# Shaping a nanobody against a MucR family regulator

The target was a MucR family transcriptional regulator from Rhodobacterales, possibly just one domain of it.

Target sequence: MSGTGAGDGSGRGLRPRPAVPVETSVTPDYIICLETGRKLVLLRRHLRERLNLTPEEYRRKWGLPPEYPMAAPNYARKRAQIYP

Starting nanobody, numbered sequentially along the chain: DVQLVESGGGSVQAGGSLRLSCAASGKTLSDYIMGWFRQAPGKEREGVAAGAFLIGRTYYADSVKGRFTVSLDNAENTVYLQMNSLKPEDTALYYCAARPPGGGKIWENLSDYYWGQGTQVTVSS

Modelled complex:
Amino acid sequence: MSGTGAGDGSGRGLRPRPAVPVETSVTPDYIICLETGRKLVLLRRHLRERLNLTPEEYRRKWGLPPEYPMAAPNYARKRAQIYP
Amino acid sequence: DVQLVESGGGSVQAGGSLRLSCAASGKTLSDYIMGWFRQAPGKEREGVAAGAFLIGRTYYADSVKGRFTVSLDNAENTVYLQMNSLKPEDTALYYCAARPPGGGKIWENLSDYYWGQGTQVTVSS
């Protein structure tokens, strides 16, 4: 059972209920923050500025794969075209 | 609209393997949640496997876990379902389906999916 970790009350060992289902939190144009429910283009900035979380901490908290994006896919694709 | 074309169905003996393909033109499948569903005669359509490729996750029904694998080939804009260790109870009409991003939970609200016409898989003992 994932809820039986030795640490008390911390979200780091447990996966609390996300604001939206993980599988629907990313579209090509935006990402919904699982912590806050906010619709964002730049998730990395939001995590740092509002939540004081690194991408690694966020991914670990929510059980996300390393491929889980930190910016909306279309934004990342456009940026890659400009700065190849 | 997404137009999906399944292929790769057929007949195999129990223990055999098949690979189903689901291709689309004009729409990038990696932007969709791609699902495989199946329906056996007299049964409800059920979710089998799904790929949420924008987040790097795949999902499987318990009955196929460890035997089936969903994957995406971006260059060919084609989703695959590799089916190994097939059993007679896997016999069904298999559908590829694409769900627009931003919807509800995976495998819910089936009316939101774009559906292929299906490909038959028959597994004999």

All the structures and outcomes here came from computation, and none was measured in an experiment.

## CDR2 and its neighbors

We began with L54->F, in the nanobody's CDR2, where the leucine lay against the target's V26, T27, P28 and P73. This candidate was predicted to bind far more weakly, and it could not be placed reliably on the target. Phenylalanine is also hydrophobic, so the likely problem was fitting a bigger, flatter side chain.

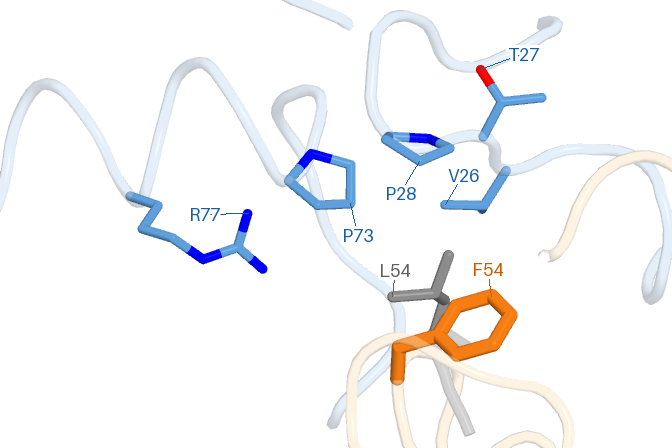
L54->F beside target V26, T27, P28 and P73, with the old side chain gray, the new one orange and target residues blue. These views use one predicted model apiece and draw its polar contacts as dashes; the description keeps to bonds found in a majority of the models.

Next came R57->W, replacing an arginine that touched target P65 and hydrogen-bonded to the backbone of G63. Predicted affinity hardly moved. The tryptophan rested on target G5, G7 and V22, perhaps trading one modest interaction for another. We kept the starting design as the parent.

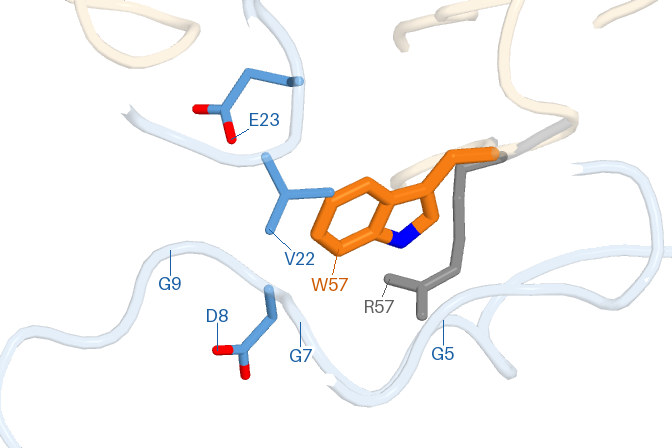
R57->W with target G5, G7 and V22.

I33->P/R57->T/G102->I/G103->T changed that arginine along with residues that only grazed the target: I33 at E23, G102 at T27 and Y30, and G103 at T24. Predicted affinity fell sharply, with no dependable binding pose. Adding proline and removing glycines may have distorted the loops, though no mutation was isolated.

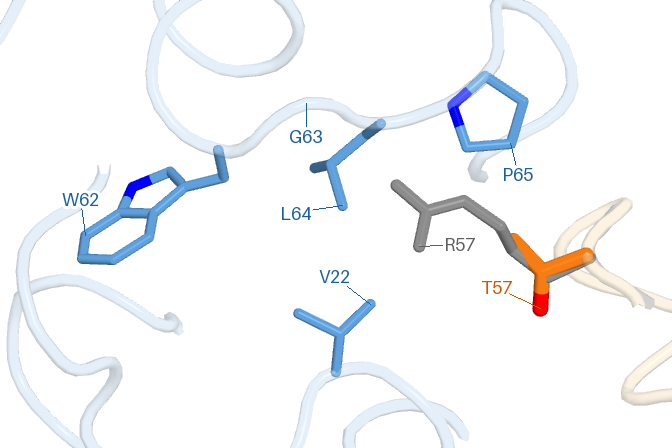
R57->T near target G63 and P65.

In D31->N/L54->K/Y59->W, the leucine changed again, together with D31, which touched target P28 and formed a salt bridge with R77, and Y59, which leaned on target E23. Much weaker binding was predicted, and the pose was uncertain. Removing the bridging charge or putting lysine on a largely nonpolar patch could each have been costly.

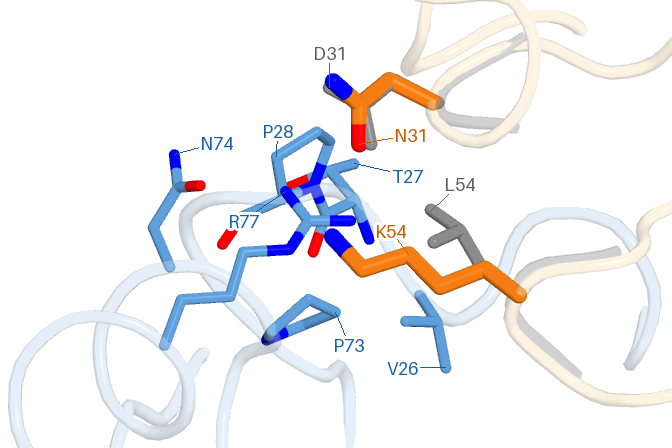
L54->K and D31->N near target V26, P28, P73 and R77.

## CDR1 and the surrounding loops

S30->R replaced a CDR1 serine that just reached target R77. The candidate was predicted to bind more tightly and became the parent. The contacts did not explain why: the new arginine sat near R77, a like charge, and the nanobody's P101 lost its packing on target P28.

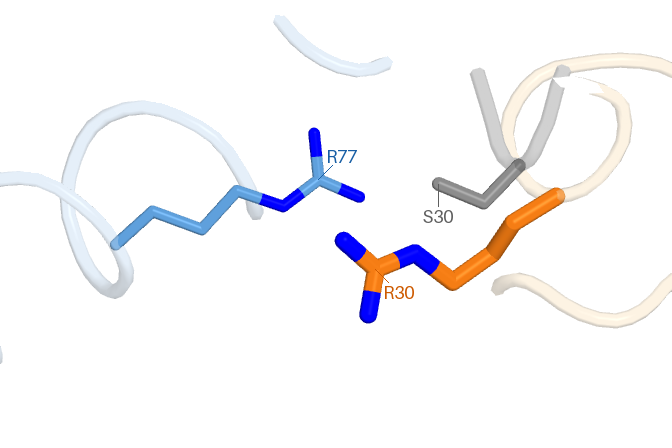
S30->R beside target R77.

Then we tried I55->W/R57->Y/G102->L/I106->H. In the parent, I55 nestled among target V22, E23, V26 and Y68, while R57 reached V22, G63 and P65. G102 brushed target T24 and T27, and I106 rested on E23. Predicted affinity decreased greatly, and no trustworthy pose emerged. Crowding by tryptophan at the enclosed position 55 was one plausible cause.

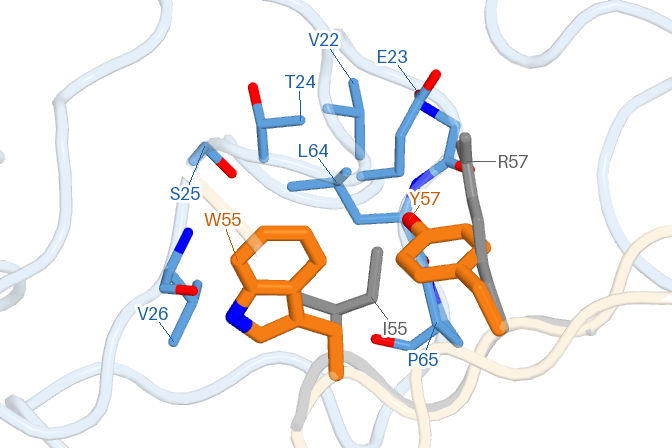
I55->W and R57->Y near target V22, E23, V26 and P65.

D31->Q/I33->D/R57->Q/P101->T replaced the salt-bridging aspartate, an isoleucine skimming target E23 and T24, the same CDR2 arginine, and a proline against target T27. This candidate was predicted to bind much more weakly and had no clear placement. Each charge change made sense as a suspect, including a new acid near the target's acidic E23.

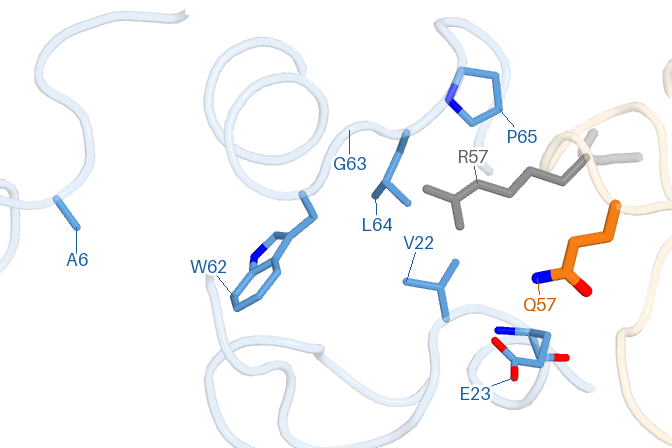
R57->Q near target V22, G63 and P65.

L54->N/I55->Y/G56->N/P101->Y altered both hydrophobic CDR2 residues around target V26, the glycine near target P65 and E67, and the proline on T27. A steep drop in predicted affinity followed, again without a reliable pose. A polar residue at 54 and a ring at 55 may have spoiled the close fit.

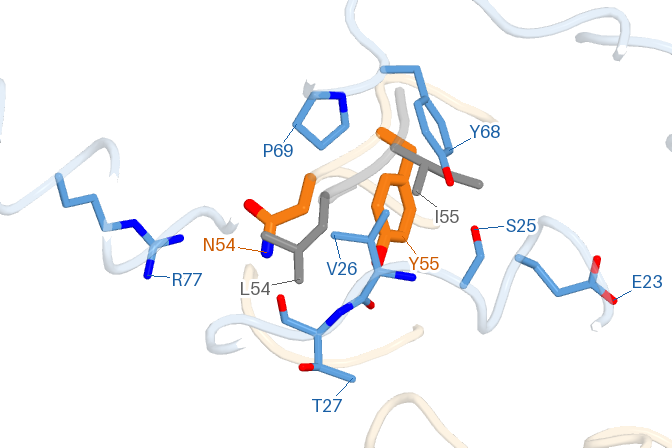
I55->Y and L54->N near target E23, V26, T27 and Y68.

## Around the target's E23 and T24

I33->L/Y59->W/G103->S/I106->G surrounded target E23, which I33 grazed and Y59 and I106 pressed against, while G103 made a backbone hydrogen bond to target T24. Predicted binding was far weaker. L33 and W59 packed on E23, and the nanobody's W107 gained a backbone hydrogen bond to it, but G106 hardly reached it and S103 lacked the T24 bond. R57 also lost its bond to target G63. The gains apparently could not offset the losses.

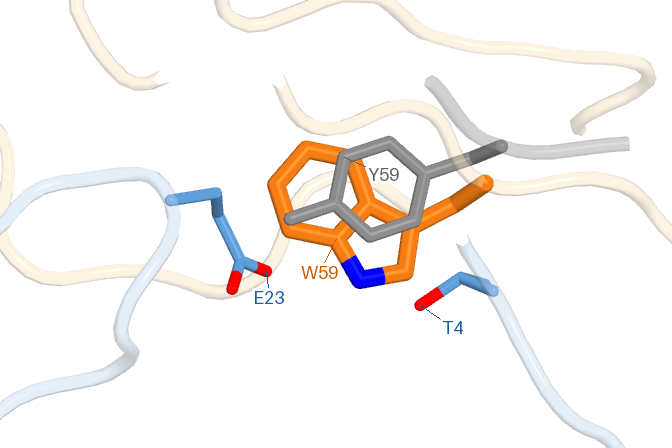
Y59->W with target T4 and E23.

R57->T/T58->S/G102->R involved the arginine on target V22, G63 and P65, a threonine with no lasting contact, and the glycine near target T24 and T27. Predicted affinity stayed about level, so the parent remained. T57 and R102 touched the target only lightly, suggesting that the R57 contacts were dispensable and that position 102 had some room.

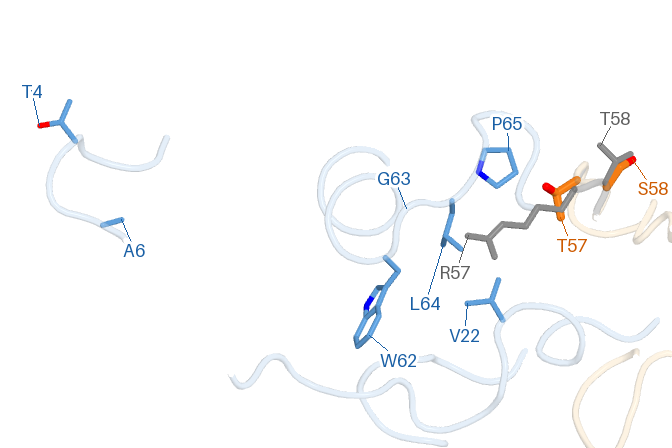
R57->T and T58->S near target V22, G63 and P65.

R30->S/K105->G/E108->A restored the serine near target R77, removed a lysine lying on target P21, and shortened a glutamate with no steady partner. The candidate was predicted to bind more weakly. G105 lost P21 and merely brushed E23, but undoing the earlier gain at position 30 could also have explained the decline.

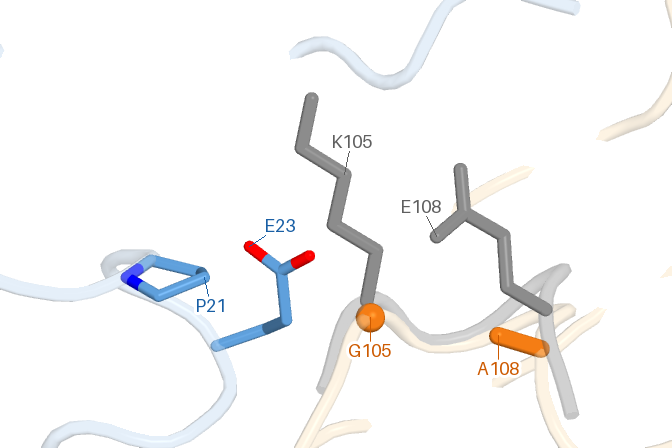
K105->G and E108->A near target P21 and E23.

G56->H/R57->K/Y59->R changed the glycine skimming target P65 and E67, the neighboring arginine, and the tyrosine on target E23. Predicted affinity increased, giving us a new parent. H56 packed on E67, and K57 kept V22 while forming a salt bridge with E23. R59 made little contact, and the nanobody's I33 settled onto target T24. Extra positive charge may have suited this acidic region.

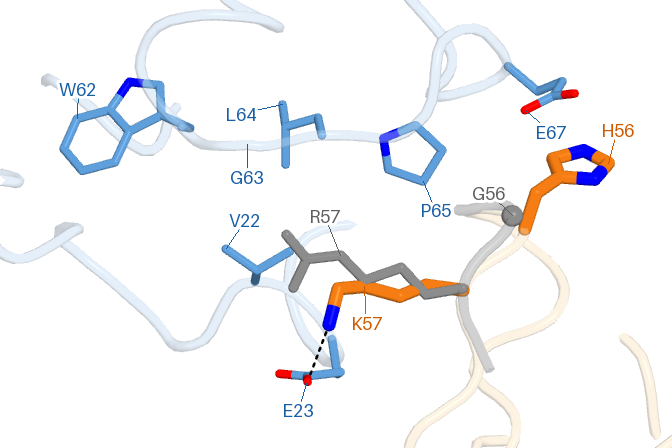
R57->K and G56->H with target V22, E23 and E67.

## Around the target's T27 and P28

D31->W replaced the aspartate that, in this parent, packed on target P28. The prediction was for much weaker binding, with no convincing pose. Tryptophan was probably too bulky here, and it gave up a negative charge near target R77.

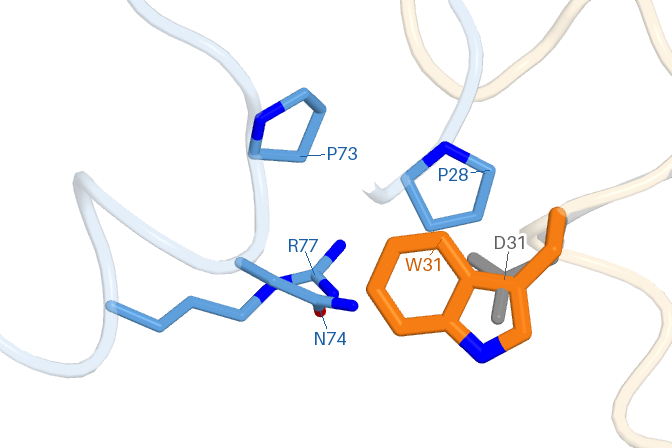
D31->W near target P28, P73 and R77.

P101->G removed a CDR3 ring lying on target T24, V26 and T27. Predicted affinity was essentially unchanged, and we kept the parent. The glycine only skimmed target T27 and Y30, but the nanobody's D31 gained packing on target P73, and its Y32 on P28. Such shifts may have compensated for the missing ring.

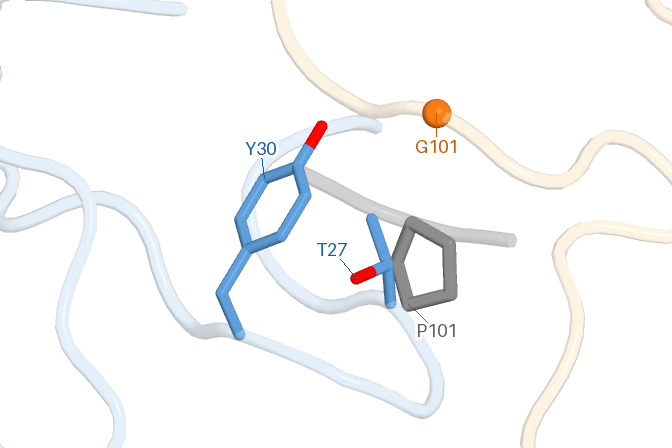
P101->G with target T27 and Y30.

## CDR2 and CDR3 across the site

L29->F/L54->V/I55->V/K57->R changed a leucine with no steady target contact, shortened both residues around target V26, and replaced the lysine bridging to target E23. Predicted affinity plunged, and the pose became unreliable. Arginine had been tolerated at 57 before, so suspicion fell on the shorter valines or on F29 disturbing CDR1.

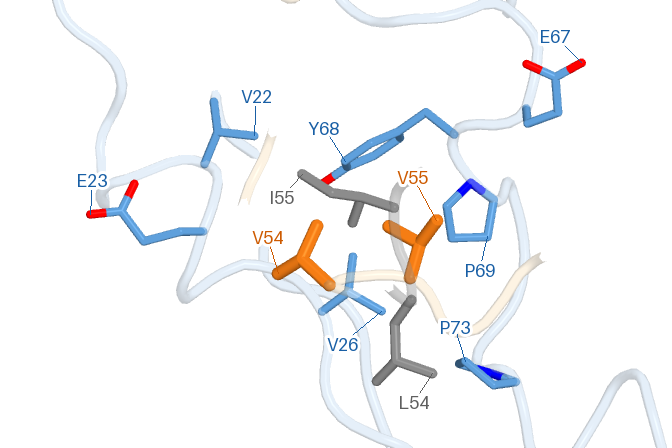
I55->V and L54->V near target V22, V26, Y68 and P73.

H56->G took away the histidine on target E67. The candidate was predicted to bind about as tightly as the parent, which stayed in place. G56 only brushed target P65 and E67, while K57 added packing on E23. The histidine therefore seemed unlikely to have driven the earlier gain alone.

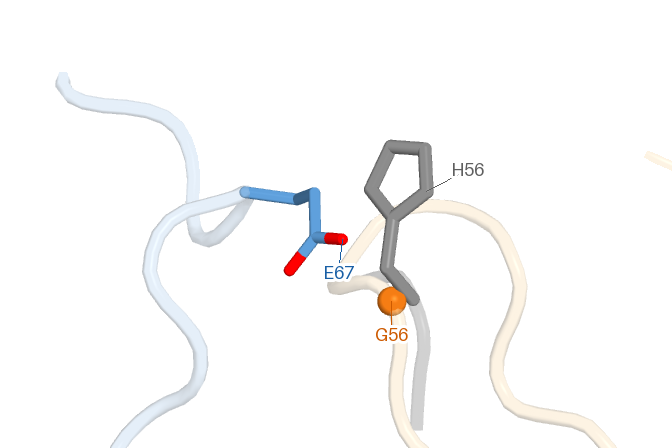
H56->G beside target E67.

R59->Y/P100->E/P101->G/I106->L changed the arginine grazing target E23, a proline without lasting contact, the proline on target T24, V26 and T27, and the isoleucine on E23. Tighter binding was predicted, and this became the parent. Y59 and L106 both packed on E23, E100 found no steady partner, and K57 exchanged its salt bridge for packing on target P65. Losing the prolines may have let CDR3 settle better, though P101->G alone had been neutral.

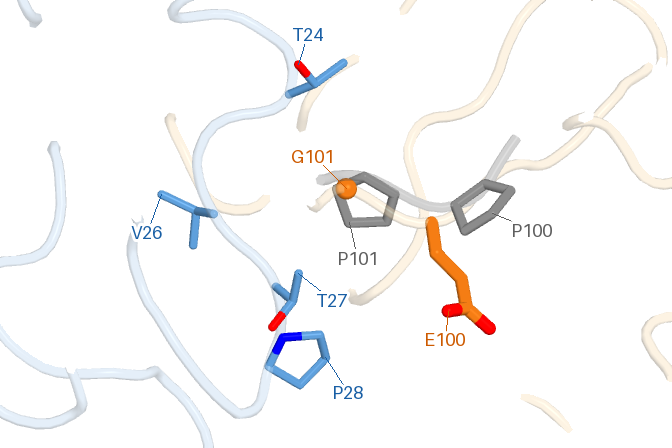
P101->G and P100->E near target T24, V26, T27 and P28.

L54->V shortened the leucine on target V26, T27, P28 and P73. Predicted affinity decreased dramatically. The valine touched target P69 instead, and neighboring I55 lost target E23 and V26. Valine apparently lacked the reach to fill this site, and the parent was retained.

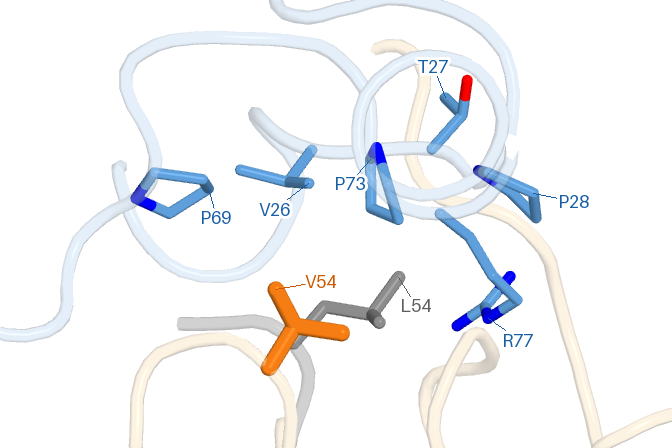
L54->V with target V26, P28, P69 and P73.

## What the target wanted

The best design carried S30->R/G56->H/R57->K/P100->E/P101->G/I106->L. It had a confidently modelled interface and was predicted to bind far more tightly than the start.

Final sequence: DVQLVESGGGSVQAGGSLRLSCAASGKTLRDYIMGWFRQAPGKEREGVAAGAFLIHKTYYADSVKGRFTVSLDNAENTVYLQMNSLKPEDTALYYCAAREGGGGKLWENLSDYYWGQGTQVTVSS

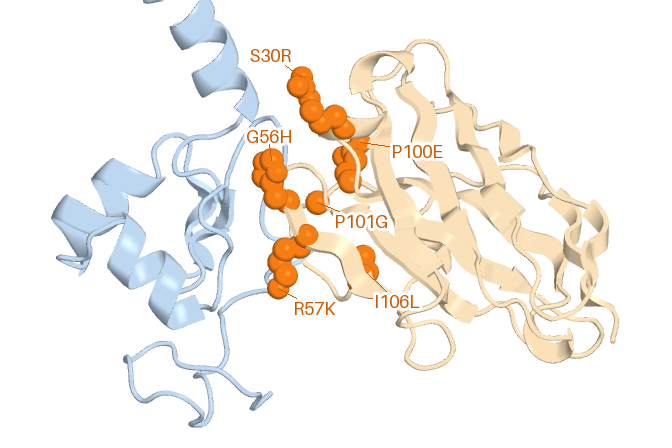
The final complex, with the target pale blue, the nanobody pale orange and the side chains that differ from the start as orange spheres.

The predictions favored a precisely sized hydrophobic pair in CDR2. The nanobody's L54 covered target V26, T27, P28 and P73, and both a larger and a smaller replacement sharply lowered predicted affinity. I55 sat on target V22, E23, V26 and Y68. Every candidate changing it fared poorly, although it was never mutated alone.

Around that pair, the predictions favored a small acid at 31 for target P28 and R77 and, unexplained, arginine at 30. Y59 and L106 supplied packing on target E23, while the glycines at 102 through 104 hydrogen-bonded to target T24 through their backbone. Positions 56, 57, 101 and 102 were more forgiving. The changes the predictions argued against were resizing L54, adding bulk at 31 and, less certainly, replacing I55 or G103 or stripping the side chain from 106.